The target, a bacterial MaoC-like domain-containing protein: MVARNRKQESQMFFDDMPLGKRYTTGSKTLTAEAIIEFAKQWDNQPFHVDEEAAKKSVYGGLIASGFHTILTAFNLTLEASDWSESSMGSPGMSEVRWIKPLYAGDTLRVEAEVTASKASKSKPDRGFVDVQYNILNQNDDLVSSYHSTHMLKRRG

The starting design, an 84-residue minibinder: SKMNEAVLKLVELAVKFIREEKKKKPKEELKEFIEEFETDNLMKVVQEFLDKHYPELSEQEKFIVRMKVRQQFGYIAYVIIEKE

This is the structural model for those sequences.
Amino acid sequence: MVARNRKQESQMFFDDMPLGKRYTTGSKTLTAEAIIEFAKQWDNQPFHVDEEAAKKSVYGGLIASGFHTILTAFNLTLEASDWSESSMGSPGMSEVRWIKPLYAGDTLRVEAEVTASKASKSKPDRGFVDVQYNILNQNDDLVSSYHSTHMLKRRG
Amino acid sequence: SKMNEAVLKLVELAVKFIREEKKKKPKEELKEFIEEFETDNLMKVVQEFLDKHYPELSEQEKFIVRMKVRQQFGYIAYVIIEKE
């Protein structure tokens, strides 16, 4: 059996995240069942939980809660950039935008871009990386976006 | 729940608001107006509505409602401006 070394090859440190670096996540399809299950717990509105009511709504069909979209995207970004050894946390998320509905059966992915990358002046073992996350559907439409700052260790 | 009822009523009001503005403005002026409204006015208008019609909600509950309405406002604007 041949073991795959993708985890080690994908390990990302501050030094691997220069300004202007871009990367793309895998994709995730949100089924009607998944959308309904999430929304019943977290965002219980007719257009998120009831396909017939959703058809009669302004949306014309069942859509995911915007928070379900963000959480799905966040998980995809964690899978695409393995920071398990380097992450020292994040001071937050900002500029969250909900632009276009994500309909049941739609697929999303994230296009990420490093918008700032700065070594810490006071702590030489780390730096700060700002990343813009653009969430796209299967038609390459921007459905949502957010910005995060990440504190990452330097390699070595 | 009272929070879920409030969100739904505010969504319905947002739909009416954007459709009314669409009657008055060409598409590009409408987009700019709605973007400015979302940035500058939406949260205040939603808070005023909640204070008047849902005084029983706590400030934390009103904040939750405002955030849920904000996500829907973006979607509503897209659908009415771009698809209708």
């Amino acid at each position: 059996m041949v073991a795959r070394n993708r985890k080690q090859e994908s390990q990302m440190f501050f030094d691997d995240m220069p300004l202007g670096k871009r990367y793309t996540t895998g994709s995730k399809t949100l089924t009607a069942e998944a959308i309904i299950e999430f929304a019943k717990q977290w965002d219980n509105q007719p257009f998120h939980v009831d396909e017939e009511a959703a058809k009669k709504s302004v949306y014309g069909g069942l859509i995911a809660s915007g928070f379900h979209t963000i959480l799905t995207a966040f998980n995809l970004t964690l899978e695409a950039s393995d920071w398990s050894e380097s992450s020292m946390g994040s001071p937050g998320m900002s500029e969250v935008r909900w632009i276009k509905p994500l309909y049941a059966g739609d697929t999303l992915r994230v296009e990420a871009e490093v918008t700032a990358s700065k070594a810490s002046k006071s702590k030489p073992d780390r730096g700060f990386v700002d990343v813009q996350y653009n969430i796209l559907n299967q038609n390459d439409d921007l459905v949502s976006s957010y910005h995060s700052t990440h504190m990452l260790k330097r390699r070595g | 729940s009272k929070m879920n009822e409030a969100v739904l009523k505010l969504v319905e009001l947002a739909v009416k608001f954007i459709r009314e503005e669409k009657k008055k403005k060409p598409k590009e002026e409408l987009k700019e107006f709605i973007e400015e409204f979302e940035t500058d006015n939406l949260m205040k208008v939603v808070q005023e509505f909640l204070d008047k019609h849902y005084p029983e909600l706590s400030e934390q509950e009103k904040f939750i409602v405002r955030m849920k309405v904000r996500q829907q406002f973006g979607y509503i604007a897209y659908v009415i401006i771009e698809k209708e």

The site took in three stretches of the target, Trp42 to His48, Val58 to Thr69 and Val96 to Tyr103, which together offered several aromatic side chains. The binder's first helix laid Asn4, Val7, Leu8 and Val11 along target Asn44 to Phe47, with Val15 on target Val58. Its third helix supplied the rest of the interface, from Lys68 to Ile80. All structures and outcomes here are predictions, with no measured affinities behind them. Each round mutated the working design, meaning the best design up to that point, and was judged against it.

Round 1 changed Tyr75 to Glu and Val79 to Gly, both in the third helix, and predicted binding was much weaker. Tyr75 had lain among target Tyr59, Ile63, Gly66 and Trp98 to Pro101, while Val79 had touched target Val58 and Pro101. The variant could not be placed reliably on the target. A charge in a largely nonpolar pocket and a helix-loosening glycine could each have done harm, and their effects were not separated.

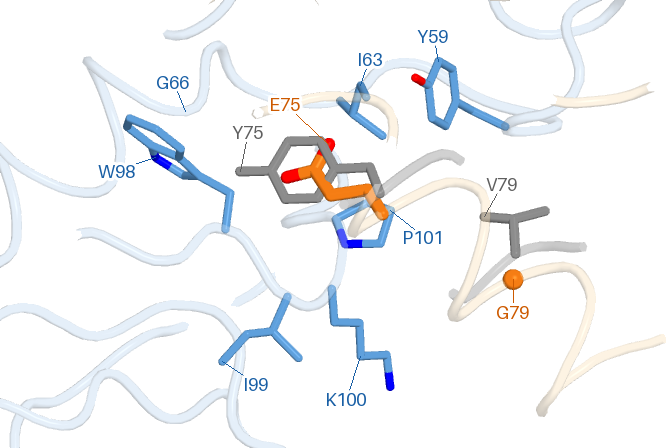
Tyr75 to Glu and Val79 to Gly, with old side chains in gray, new ones in orange, and target residues including Tyr59, Trp98 and Pro101 in blue. In every panel, a dashed line is a polar contact in that particular model; the description keeps to bonds found in a majority of the models.

In round 2, Val79 to Gln was predicted to be deleterious. No dependable model of the complex emerged, so the glutamine's contacts were unknown. Valine's partners, target Val58 and Pro101, were both nonpolar, which suggests that a longer, polar side chain suited them poorly. The starting design remained the working design.

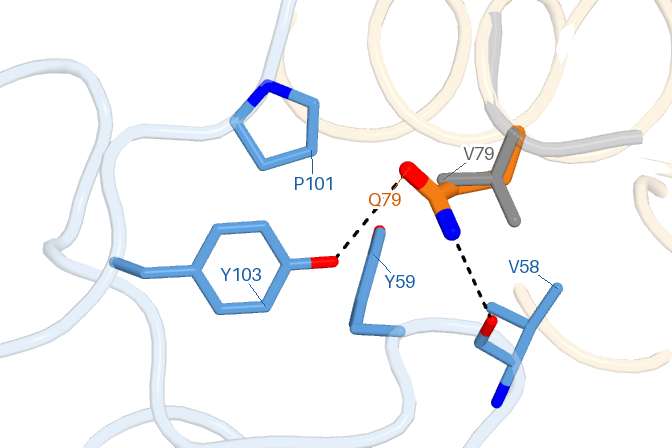
Val79 to Gln beside target Val58, Tyr59, Pro101 and Tyr103.

Round 3 replaced Lys68 with Met in the third helix, and predicted binding was stronger. The lysine had formed a salt bridge with target Asp43 and a hydrogen bond to the backbone of target Trp42. Methionine only grazed those two residues and target Phe67, and binder Gln71 lost its hydrogen bond to Asp43 and its packing on Phe67. These losses did not explain the gain, though an uncharged side chain may have been cheaper to withdraw from water. Met68 was carried forward.

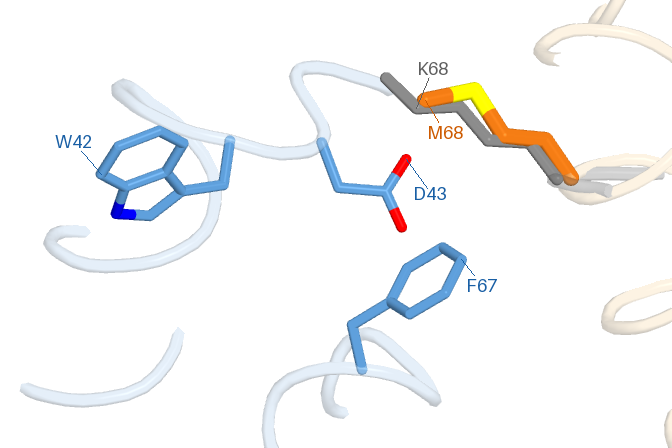
Lys68 to Met with target Trp42, Asp43 and Phe67.

Val7 to Tyr and Ile76 to Trp came together in round 4 and were predicted to be strongly deleterious. Val7, in the first helix, had rested on target Gln45, and Ile76, in the third, on target Tyr59. The variant had no trustworthy placement. One or both of the large rings may have lacked room where a compact, branched side chain had fitted. Neither mutation was kept.

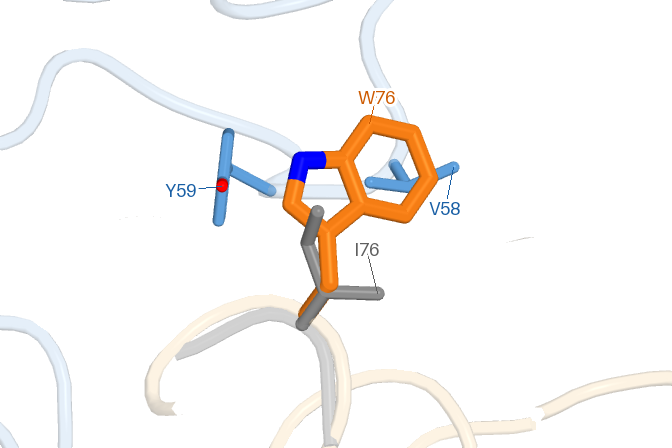
Ile76 to Trp near target Val58 and Tyr59.

Round 5 tried Leu8 to Lys, which weakened predicted binding. In the working design the leucine had packed against target Gln45, Pro46 and Phe47, whereas lysine only brushed Gln45. Binder Asn4 also lost its hydrogen bond to the backbone of target Asn44, although binder Gln71 regained contact with target Phe67. The first helix appeared to need a nonpolar side chain here, and leucine stayed.

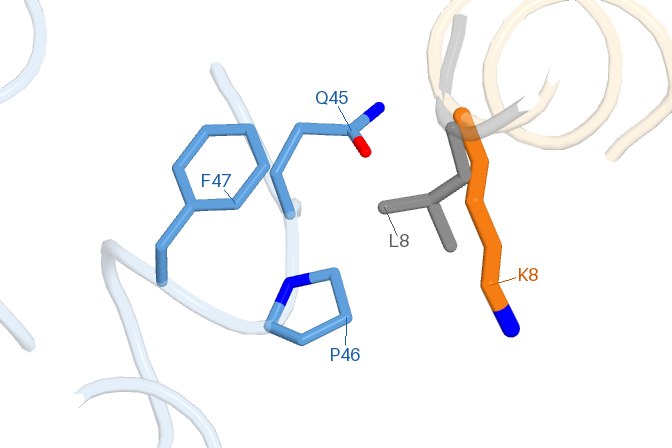
Leu8 to Lys alongside target Gln45, Pro46 and Phe47.

With Ile76 to Arg in round 6, predicted binding was weaker. The side chain's contact moved from target Tyr59 to target Val58. Binder Met68, Arg70 and Val79 picked up packing on target Phe67, Trp98 and Tyr59, respectively, but binder Asn4 lost its hydrogen bonds to target Asn44 and Gln45. Such scattered changes suggest that the binder had shifted to accommodate the long, charged side chain. The mutation was dropped.

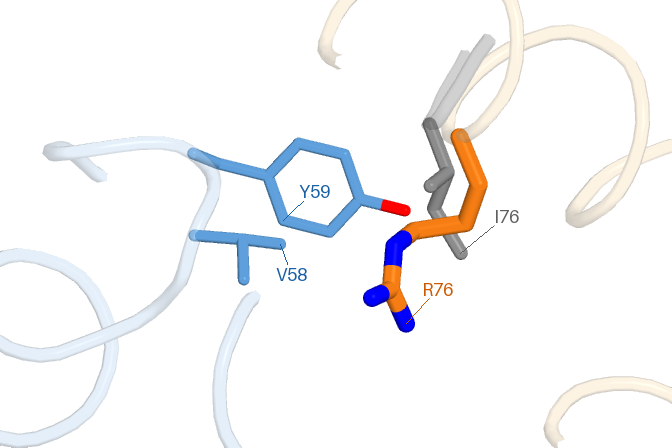
Ile76 to Arg next to target Val58 and Tyr59.

Round 7, Met67 to Leu in the third helix, was predicted to be neutral. Leucine preserved the packing on target Phe67 and also reached target Trp98. Meanwhile binder Asn4 lost its backbone hydrogen bond to target Gln45, and binder Val11 came away from target Phe47. The gain and the losses may have offset each other, and the working design kept methionine.

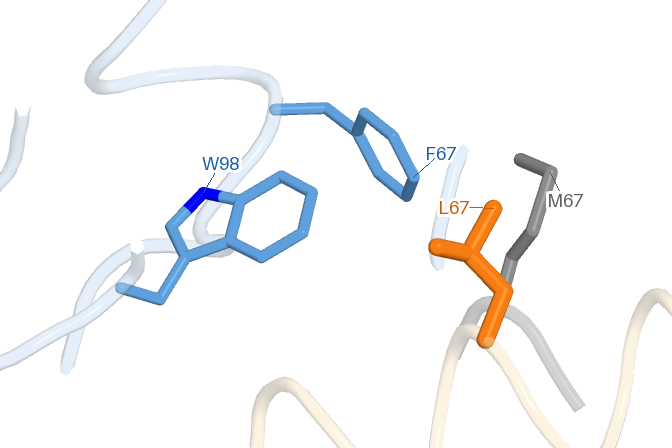
Met67 to Leu with target Phe67 and Trp98.

Round 8 paired Thr39 to Lys, in the second helix, with Val65 to Thr, in the third, and the pair was predicted to be beneficial. Neither position made lasting contact with the target before or after. Binder Gln71, however, recovered its hydrogen bond to target Asp43 and its packing on target Phe67, while losing packing on target Gly66. The effect was presumably indirect, perhaps through the arrangement of the helices, and could not be assigned to either mutation. Both joined the working design.

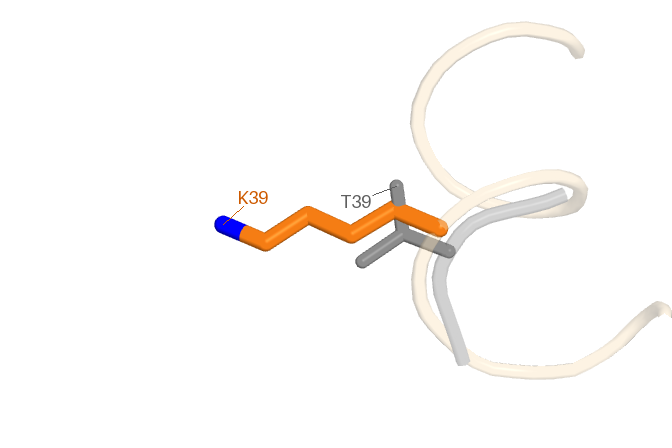
Thr39 to Lys, with no target residue near enough to be drawn.

Gln71 to Thr, in round 9, gave stronger predicted binding. This third-helix glutamine had hydrogen-bonded to target Asp43 and the backbone of target Gly66. Threonine gave up those bonds but still packed on target Phe67 and Trp98. Its neighbour Arg70 gained a hydrogen bond to the backbone of target Val96 and packing on Trp98, while binder Val79 lost touch with target Pro101. The shorter side chain may have let the helix settle closer to the target loop bearing Trp98. Thr71 was carried forward.

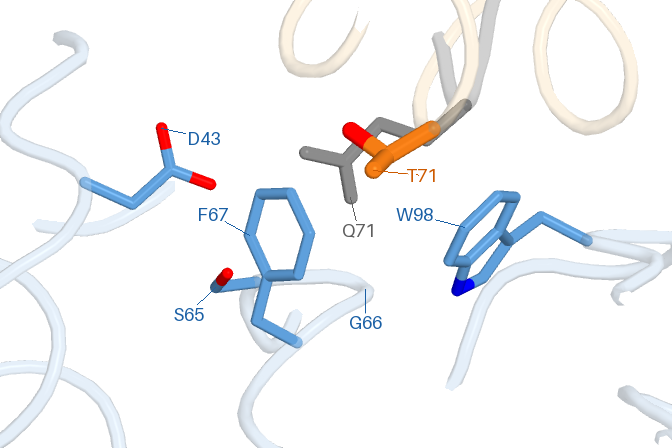
Gln71 to Thr among target Asp43, Ser65, Gly66, Phe67 and Trp98.

Round 10 applied Met67 to Leu to the updated working design, and predicted binding was essentially unchanged. Methionine now only skimmed target Phe67, whereas leucine packed against both that ring and target Trp98. The added nonpolar contact brought no evident advantage, and the mutation was not adopted.

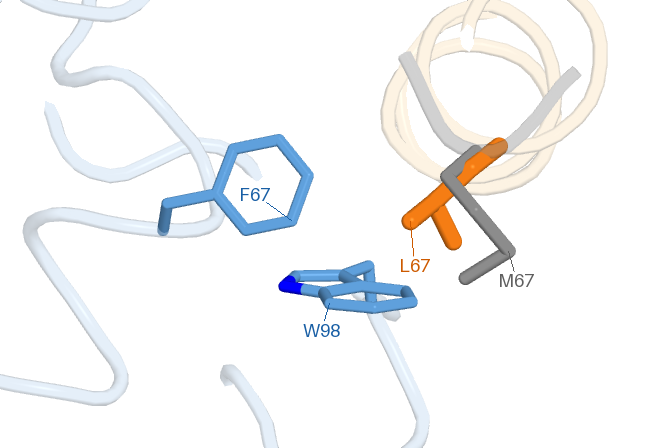
Met67 to Leu beside target Phe67 and Trp98.

In round 11, Thr71 to Gln together with Tyr75 to Phe was predicted to be strongly deleterious. Glutamine restored the hydrogen bonds to target Asp43 and Gly66, but binder Arg70 no longer packed on target Trp98. Phenylalanine stayed in the tyrosine's pocket, losing target Ile63 and Ile99 and gaining Gly66. Undoing round 9 probably accounted for part of the drop, though this pair alone could not apportion it. Both mutations were discarded.

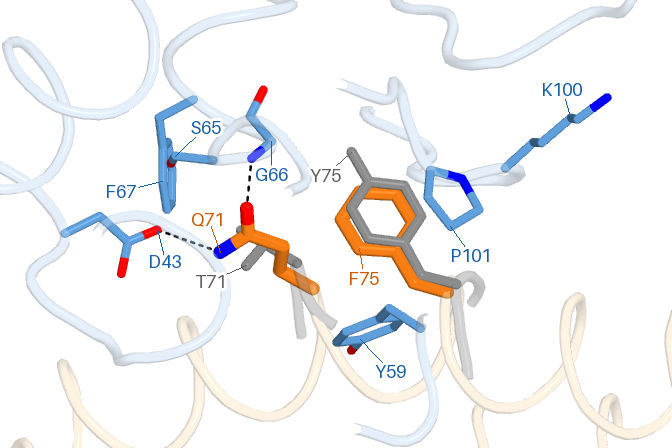
Tyr75 to Phe and Thr71 to Gln, with target residues including Asp43, Tyr59, Gly66, Phe67 and Pro101.

Round 12 combined Val15 to Ile with Tyr75 to Phe, and predicted binding was weaker. Isoleucine sat on target Val58 just as valine had. Phenylalanine retained all of the tyrosine's packing partners and added target Gly66, and binder Leu8 gained target Phe47. Nothing in these contacts accounted for the decline, and the working design stood.

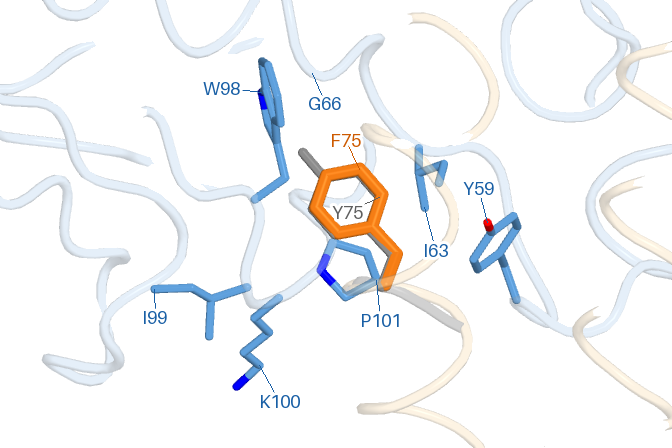
Tyr75 to Phe amid target Tyr59, Ile63, Gly66 and Trp98 to Pro101.

Tyr75 to Phe on its own, in round 13, was predicted to be deleterious. The ring still met target Tyr59 and Trp98 to Pro101, and it traded target Ile63 for Gly66. Losing Ile63 was an unconvincing cause, since that contact had survived in round 12. The tyrosine's hydroxyl therefore seemed to matter, perhaps by filling the pocket or suiting nearby backbone polarity, although no hydrogen bond was seen for it. Tyrosine was retained.

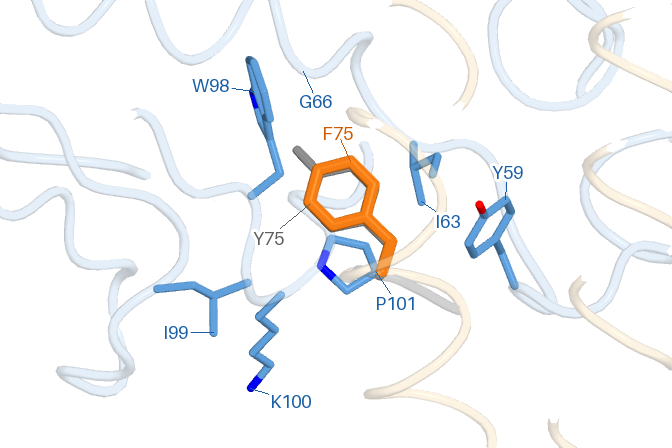
Tyr75 to Phe, with target Tyr59, Ile63, Gly66 and Trp98 to Pro101 around it.

Round 14 changed Tyr75 to Trp, and predicted binding was far weaker. The larger ring lost target Ile99 but reached target His48 and Gly66 and hydrogen-bonded to the backbone of target Lys100. Elsewhere, binder Asn4 lost its backbone hydrogen bond to target Gln45, binder Arg70 lost its bond to target Val96, and binder Leu8 replaced Val11 against target Phe47. Fitting the indole may have displaced both helices, at a cost greater than the local gains. It was not kept.

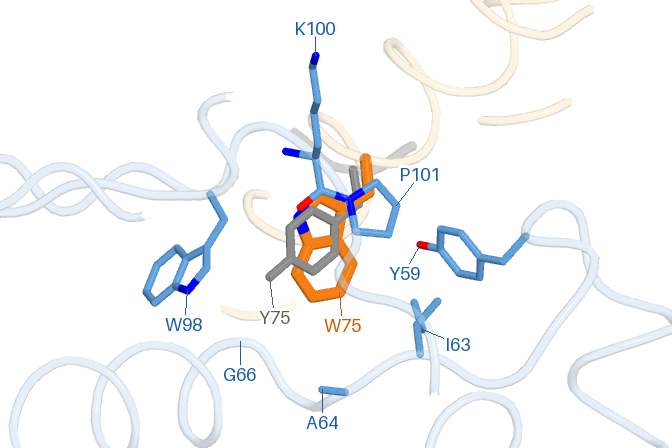
Tyr75 to Trp with target residues including Tyr59, Ile63, Trp98 and Lys100.

Leu8 to Arg was the mutation in round 15, and it was predicted to be deleterious. Arginine lay against target Pro46 as leucine had, so the contacts offered no explanation. Taken with the lysine of round 5, the result suggests that a long, positively charged side chain was a poor match for the surface around this proline. Leucine remained in place.

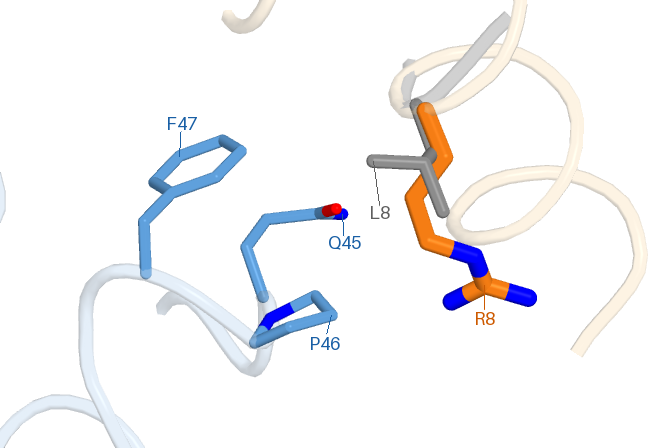
Leu8 to Arg near target Gln45, Pro46 and Phe47.

Round 16 brought together Met67 to Leu and Tyr75 to Phe, giving weaker predicted binding. Leucine firmed up methionine's glancing contact with target Phe67, and phenylalanine kept the tyrosine's partners while adding target Gly66. Since the leucine alone had been neutral and the phenylalanine alone deleterious, the missing hydroxyl was the likelier cause. Neither was carried forward.

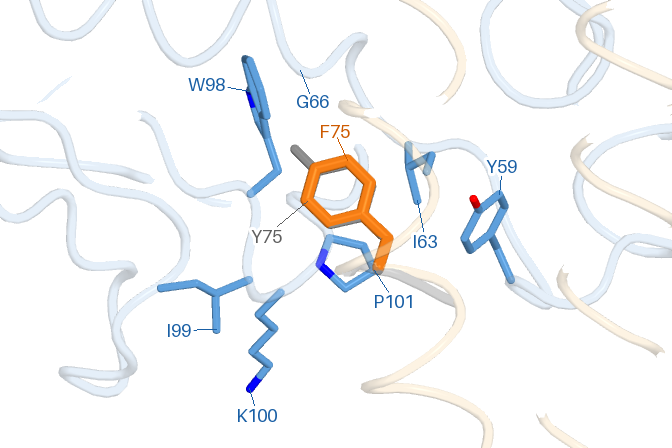
Tyr75 to Phe shown with target Tyr59, Ile63, Gly66 and Trp98 to Pro101.

In round 17, Val45 to Ala left predicted binding about the same. This second-helix position had no consistent contact with the target as either residue, so trimming the side chain apparently mattered little to the interface. The working design kept valine.

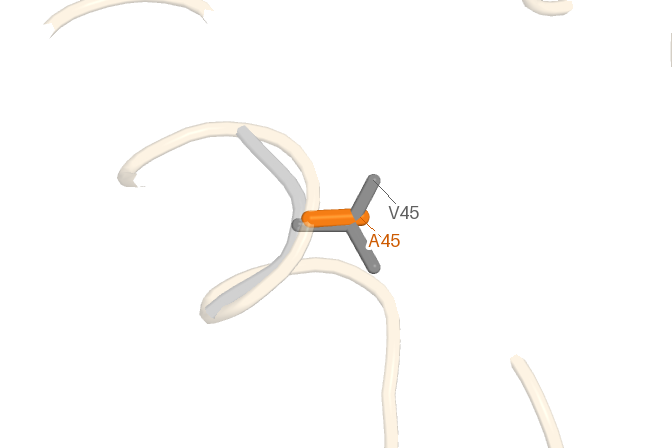
Val45 to Ala, with no target residue close enough to appear.

Round 18 changed Arg19 to Ile and Gln72 to Met, a pair predicted to be strongly deleterious. Arg19, in the first helix, had only brushed target Val58, and isoleucine made no regular contact. Gln72, in the third, had packed on target Phe47 and hydrogen-bonded to target His48 and Tyr59. Methionine packed on Phe47 and Tyr59 but made neither bond. Binder Val15 also lost target Val58, and binder Tyr75 lost target Tyr59 and Ile63. Removing the glutamine's amide was a plausible cause, although it was never tested alone. The pair was rejected.

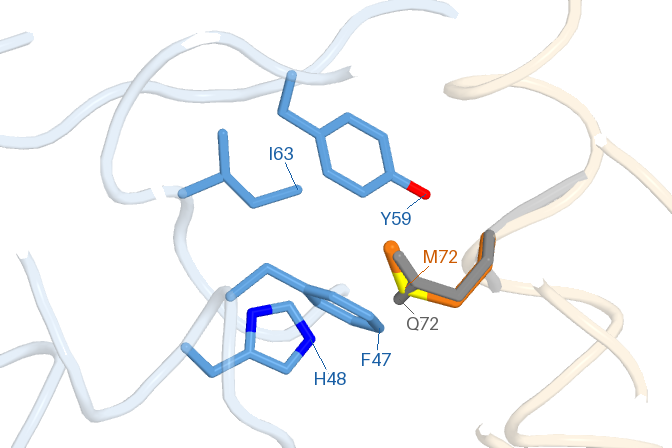
Gln72 to Met among target Phe47, His48, Tyr59 and Ile63.

Round 19 returned to Ile76 to Arg, now in the later working design, and predicted binding was much weaker. Isoleucine had still been packing on target Tyr59, and the arginine variant yielded no credible bound arrangement from which to read contacts. As in round 6, a long, charged side chain seemed a poor substitute for a compact nonpolar one. Isoleucine stayed.

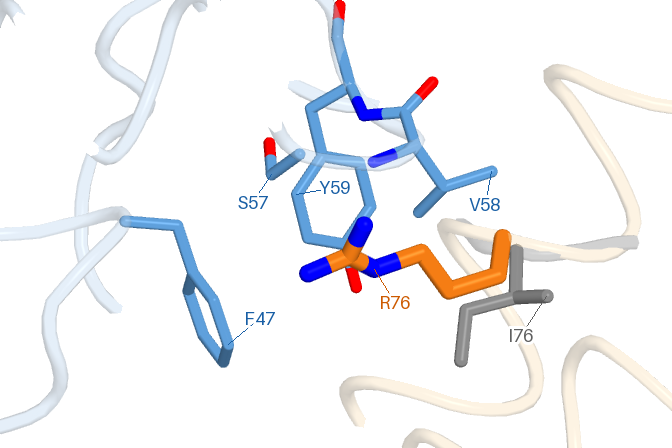
Ile76 to Arg, with the variant laid onto the earlier design's pose, near target Phe47, Ser57, Val58 and Tyr59.

The best design overall was the one from round 9, carrying Thr39 to Lys, Val65 to Thr, Lys68 to Met and Gln71 to Thr. Its predicted binding was much stronger than that of the starting design, and its interface was modelled with confidence.

The final sequence: SKMNEAVLKLVELAVKFIREEKKKKPKEELKEFIEEFEKDNLMKVVQEFLDKHYPELSEQEKFITRMMVRTQFGYIAYVIIEKE

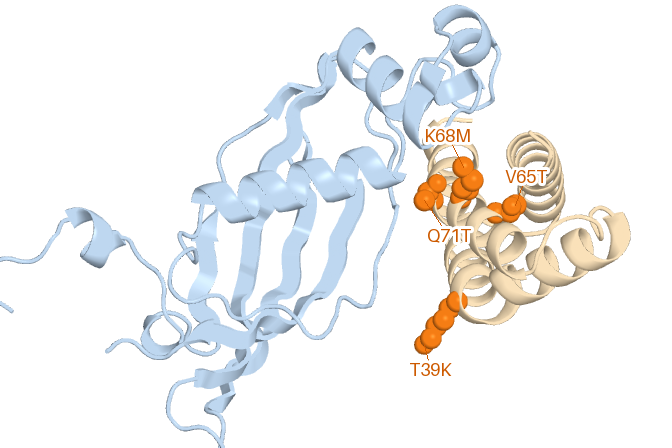
The whole final complex, with the target in pale blue, the binder in pale orange and the side chains that differ from the start as orange spheres.

Against this target, the predictions favored a third helix with tyrosine at binder position 75, seated among target Tyr59, Ile63 and Trp98 to Pro101. Even phenylalanine fell short there, and tryptophan fell far short. They also favored compact nonpolar side chains around it and on the first helix: Ile76 on target Tyr59, Val79 on target Val58 and Leu8 on target Pro46. Binder Gln72, bonded to target His48 and Tyr59, appeared worth preserving, though the evidence came from a paired mutation. Near target Asp43 and Phe67, Met68 and Thr71 were preferred to residues that offered a salt bridge or hydrogen bonds, and with Thr71, binder Arg70 reached target Val96 and Trp98. Lys39 and Thr65 helped as a pair without steady target contact, while position 67 accepted methionine or leucine and position 45 valine or alanine.

The predictions disfavored positive charge at binder positions 8 and 76 and glutamine at 79, as well as Glu75 combined with Gly79 and large aromatics at 7 and 76 together. Extra contacts at a mutated position were a poor guide on their own. The favored design kept both helices seated, from Asn4's hydrogen bonds with target Gln45 across to Tyr75 in its pocket.